Target, an MPN domain-containing protein from Staphylococcaceae: MIDIPLDIDKPRERLMIYGADKLTNQELLSLIIGTGVRDESVYQVSENLLNQVDNIKDLRYLTLQELTQVKGIGDKKAATMLAVIELAQRMHTHSLEQRIKIKSPQCVADLLMERMRYFTQEHFIVLMLNTKNYVIHEQTIFIGSLNASIVHPREIFREAIKRSAANIIVVHIGMKN

Starting design, a 70-residue minibinder: MSDEELFERALERALEIMREIAAEAPEPVELSVARHRPRPGVAIVAVQLSLDGGEFPEPPEEVRRRRARR

The site centred on the target strand running from A166 to M175, with which the binder's second strand paired through backbone hydrogen bonds. The binder's first helix lay across target residues E122, F124, H172, P153 and F157, while its first strand faced the target helix bearing P105, Q106 and A109. Every structure and binding effect described here was computed, and none was measured.

## Trial 1: Positions 36 and 42

H36->W with V42->S ranked lower than the starting design, the initial baseline. In the binder's first strand, H36 had hydrogen-bonded to target Q106 and rested against Q106 and A109. Tryptophan kept only the packing on Q106. Position 42 made little contact as either residue, although serine favors strands less than valine does. Either mutation could have caused the decline.

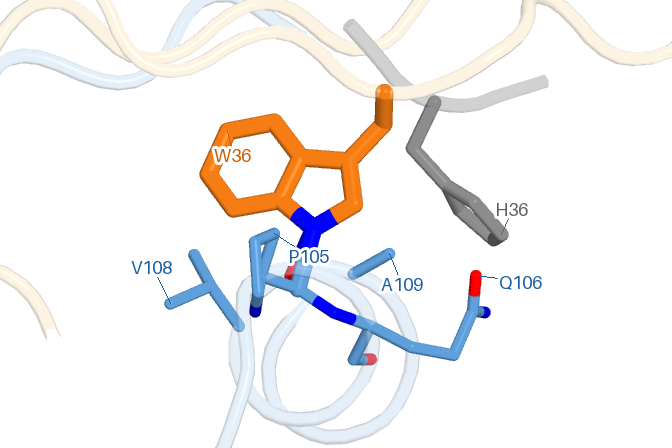
H36->W beside target P105, Q106, V108 and A109, with the old side chain in gray, the new one in orange and target residues in blue. Dashes in these pictures mark polar contacts in a single prediction; the description keeps to bonds found in a majority of the models.

## Trial 2: Positions 32, 48 and 58

S32->V, Q48->V and E58->P together outperformed the baseline in silico and were carried forward. On the pairing strand, V48 gave up glutamine's hydrogen bond to target N167 but still lay against I169, a nonpolar neighbor suited to valine. In the binder's loop, P58 met target K103, where glutamate had made no lasting contact. Position 32 stayed off the interface. The gain could not be assigned to any one mutation.

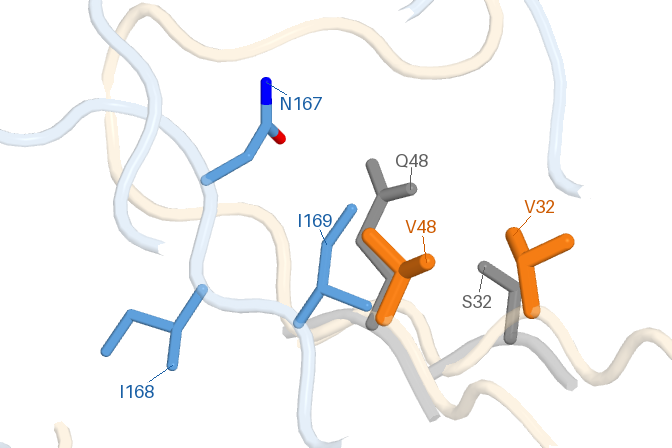
Q48->V and S32->V, shown with target N167, I168 and I169.

## Trial 3: Position 17

I17->R scored level with the baseline and was not kept. From the binder's helix, isoleucine had reached a hydrophobic patch of target F124, F142 and V170, whereas arginine retained only F124. Its long aliphatic stem, along with new packing by binder A14, I21 and E24, may have compensated.

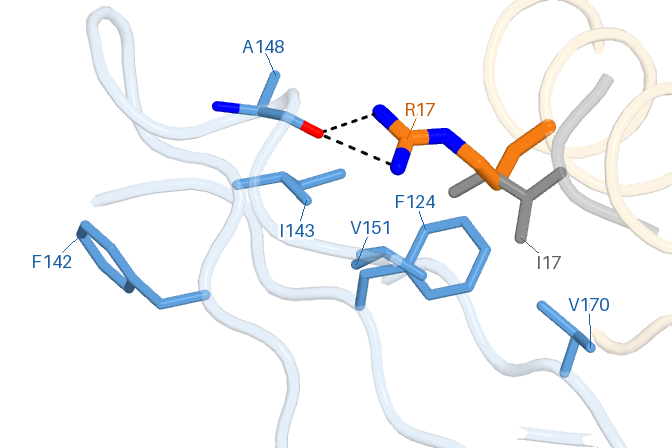
I17->R among target F124, F142, V151 and V170.

## Trial 4: Position 18

M18->L underperformed the baseline in silico. Both side chains extended from the binder's helix onto target V170, so the contacts did not explain the difference. Branched leucine may have fitted the space less easily than flexible methionine.

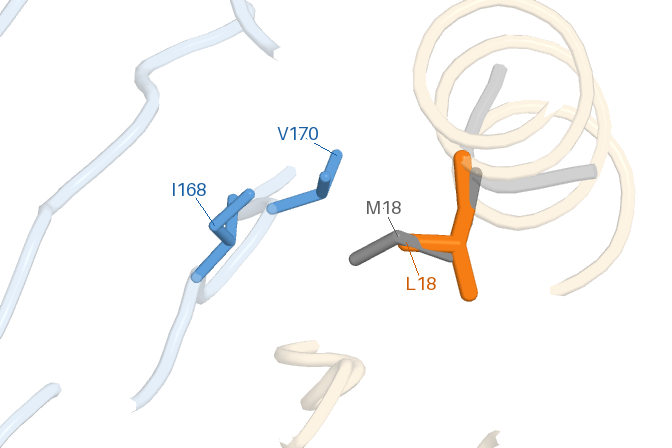
M18->L next to target I168 and V170.

## Trial 5: Position 41

G41->L scored far below the baseline. In the loop leading into the binder's pairing strand, leucine preserved the backbone hydrogen bond to target K176 and added packing against it. The penalty may therefore have arisen within the loop, since glycine permits backbone angles that strain other residues.

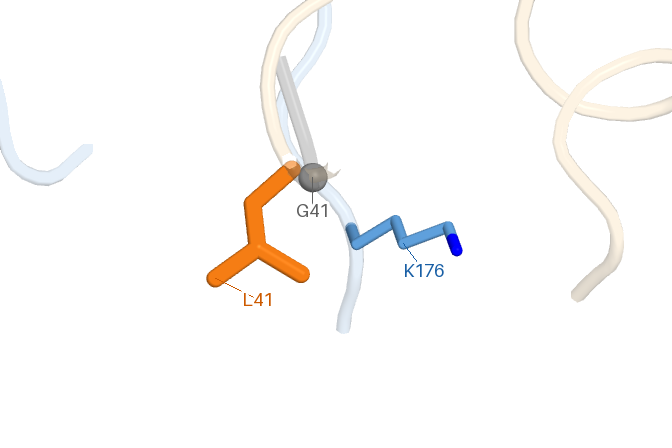
G41->L beside target K176.

## Trial 6: Positions 43 and 50

A43->L with S50->N left the ranking about unchanged, and the baseline stood. At one end of the pairing strand, L43 held the same backbone bond to target G174 as alanine. At the other, N50 lost serine's hydrogen bond to target N167. That bond appeared dispensable here, perhaps offset by new packing from binder M18, V42 and L51.

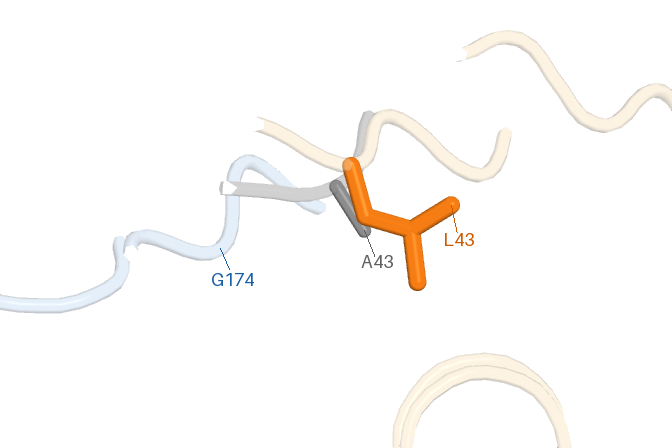
A43->L opposite target G174.

## Trial 7: Positions 1 and 14

M1->F with A14->G ranked below the baseline. The binder's first residue kept its backbone hydrogen bond to target K176. In the helix, A14 had grazed target F124, V170 and H172, and glycine no longer reached V170. Glycine also tends to destabilize helices, a plausible cause that this pair did not isolate.

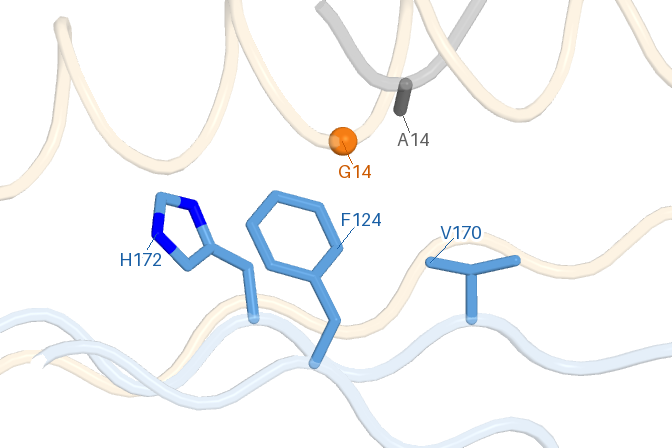
A14->G facing target F124, V170 and H172.

## Trial 8: Positions 14, 20 and 41

The combination of A14->W, E20->M and G41->R fell far below the baseline in rank. W14 pressed against target L146 and H172 and hydrogen-bonded to the latter, while M20 loosened the helix's contact with target P153. R41 kept the backbone bond to K176 and packed against it, as leucine had. Losing G41 could have accounted for much of the drop, though the bulky indole may also have crowded the helix.

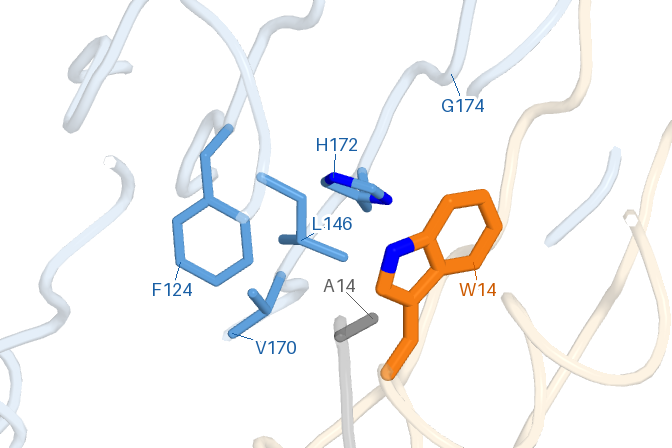
A14->W among target F124, L146, V170 and H172.

## Trial 9: Positions 2, 50 and 54

With S2->V, S50->A and G54->F, the design scored far below the baseline. V2 lost a faint contact with target K176, and A50 could not hydrogen-bond to N167. Loop residue 54, previously at the fringe, now lay on target L129, N133 and N167, while binder E55 lost its backbone bond to N133. Because trial 6 had tolerated losing the S50 bond, a disturbed loop was a reasonable but unproven explanation.

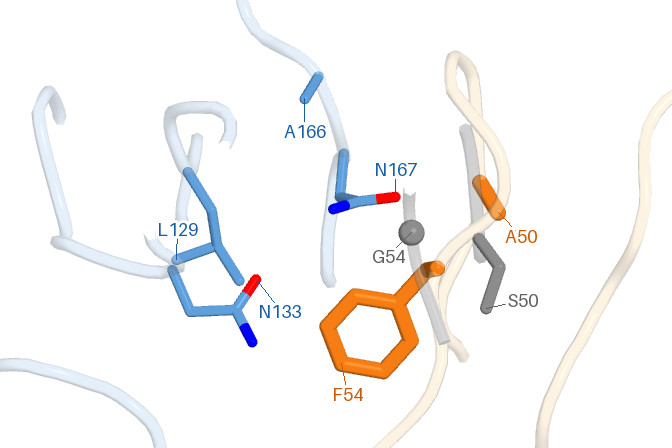
G54->F and S50->A near target L129, N133, A166 and N167, with the old binder laid onto the new pose.

## Trial 10: Positions 34 and 44

A34->G with I44->L ranked higher and became the baseline. From the pairing strand, I44 had contacted target A109 and M116, and leucine added V171 and I173. Branching farther from the backbone may have let it fill this hydrophobic groove more fully. In the binder's first strand, G34 gave up most of alanine's contact with target P105. The contacts pointed to leucine, but neither mutation was tried alone.

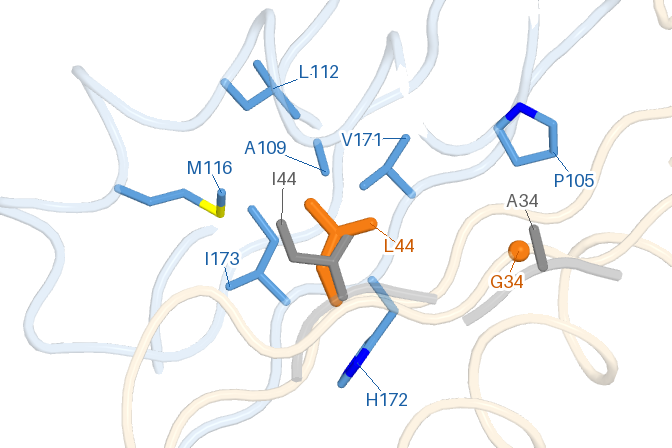
I44->L and A34->G with target P105, A109, M116, V171 and I173.

## Trial 11: Positions 13 and 41

R13->D with G41->S underperformed the baseline in silico. On the binder's helix, R13 had formed a salt bridge with target E122 and a hydrogen bond to H172. Aspartate packed against F124, L146 and H172 but lost both bonds and placed a negative charge near E122. S41 kept the backbone bond to K176. Charge repulsion and the loss of glycine were both plausible costs.

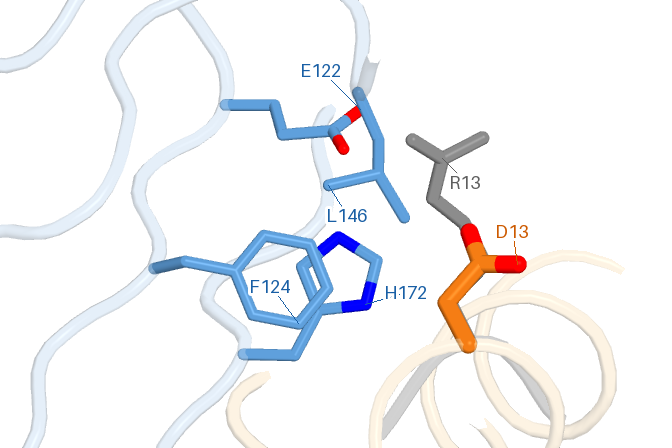
R13->D near target E122, F124, L146 and H172.

## Trial 12: Position 14

A14->L ranked far lower than the baseline. Leucine turned alanine's light touches on target F124, V170 and H172 into full contacts, but binder R13 stopped packing against H172. Although the surface suited a hydrophobic residue, there was probably too little room beneath the helix for one this large.

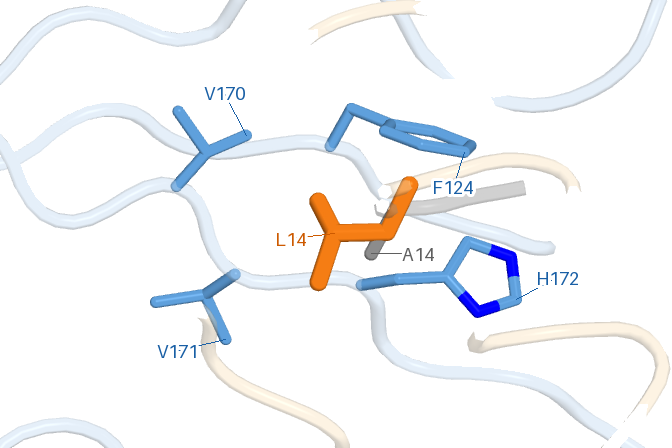
A14->L against target F124, V170, V171 and H172.

## Trial 13: Positions 10 and 47

A10->Q with V47->M tied roughly with the baseline and was set aside. In the helix, Q10 traded alanine's packing on target H172 for contact with E122 and a hydrogen bond to the M175 backbone. On the pairing strand, M47 retained the backbone bond to target V170 and added side-chain contact. The salt bridge to K176 passed from binder D3 to E4. These exchanges appeared to balance.

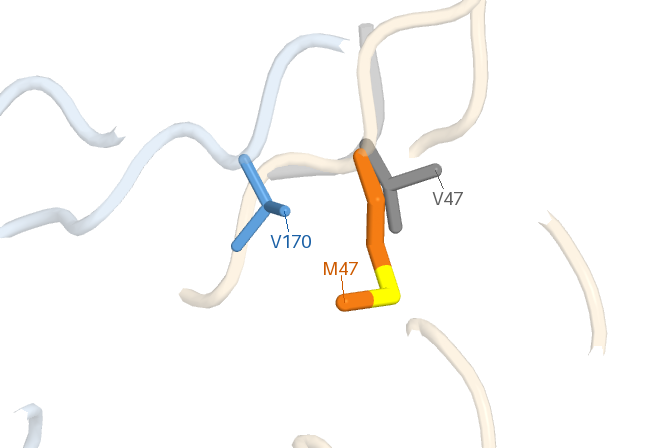
V47->M beside target V170.

## Trial 14: Position 18

M18->A scored above the baseline and was adopted. Methionine had packed against target V170, which alanine only brushed, so added contact could not explain the gain. Given leucine's earlier decline, a small, helix-favoring residue may simply have let the binder's helix sit more comfortably over the paired strands.

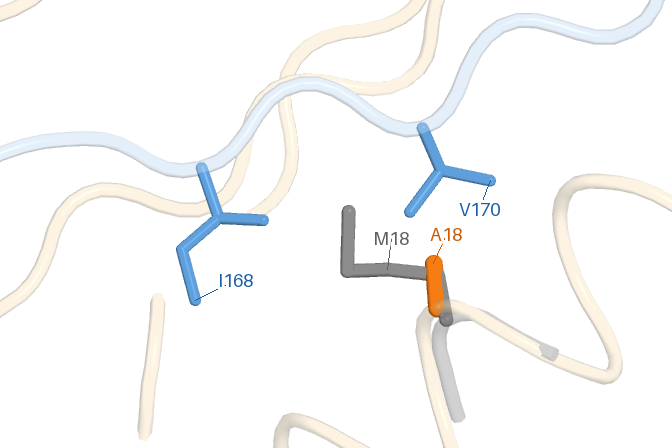
M18->A with target I168 and V170.

## Trial 15: Positions 25, 43 and 59

A25->F, A43->L and P59->L jointly ranked lower than the baseline. Just past the binder's helix, F25 added target I168 to alanine's contact with F157. L43 kept its backbone bond to G174, and loop residue L59 grazed P105, where proline had made no lasting contact. Binder L6 meanwhile lost G174 and M175. L43 had been tolerated in trial 6, which cast some suspicion on the other mutations.

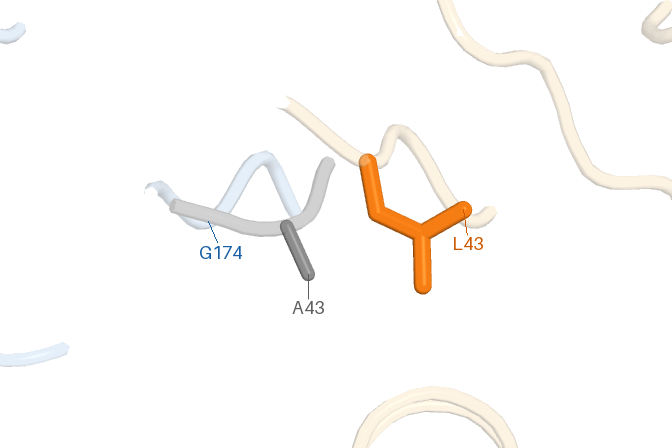
A43->L across from target G174.

## Trial 16: Position 14

A14->Q scored below the baseline. Where alanine had made only glancing contact, glutamine packed against target F124, V170, V171 and H172 and hydrogen-bonded to the V170 backbone. Binder I17, however, lost V170. As with leucine, the larger side chain seemed to gain contacts at a neighbor's expense.

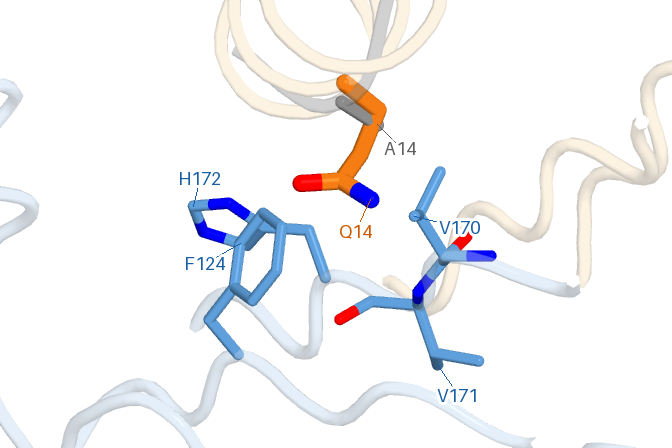
A14->Q among target F124, V170, V171 and H172.

## The resulting design

The best design came from trial 14 and carried M18->A, S32->V, A34->G, I44->L, Q48->V and E58->P. It ranked far higher than the start, and its interface was predicted with confidence.

Final sequence: MSDEELFERALERALEIAREIAAEAPEPVELVVGRHRPRPGVALVAVVLSLDGGEFPPPPEEVRRRRARR

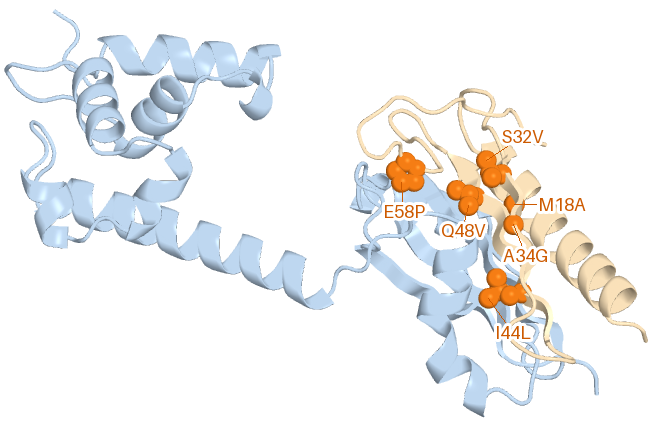
The final complex, with the target in pale blue, the binder in pale orange and side chains that differ from the start as orange spheres.

## What the target favored

The predictions favored a binder strand whose residues 43, 45, 47 and 49 paired with the backbone of target G174, H172, V170 and I168. Nonpolar side chains flanked this pairing, with L44 in the groove of A109, M116, V171 and I173, V48 on I169, and F56 and P58 near target residues 102 to 105. On the binder's helix, I21 covered target P153, I156 and F157, while position 17 accepted isoleucine or arginine against F124. The best design also offered complementary polar groups, with R13 facing target E122, D3 facing K176, E24 facing R154 and H36 facing Q106.

Small residues mattered too. Alanine was preferred at binder positions 14 and 18, and every design that replaced G41 ranked lower. The predictions argued against bulk beneath the helix and, less conclusively, against an acid facing E122, tryptophan at 36 or a large residue at G54. Added contacts alone were a poor guide to predicted binding.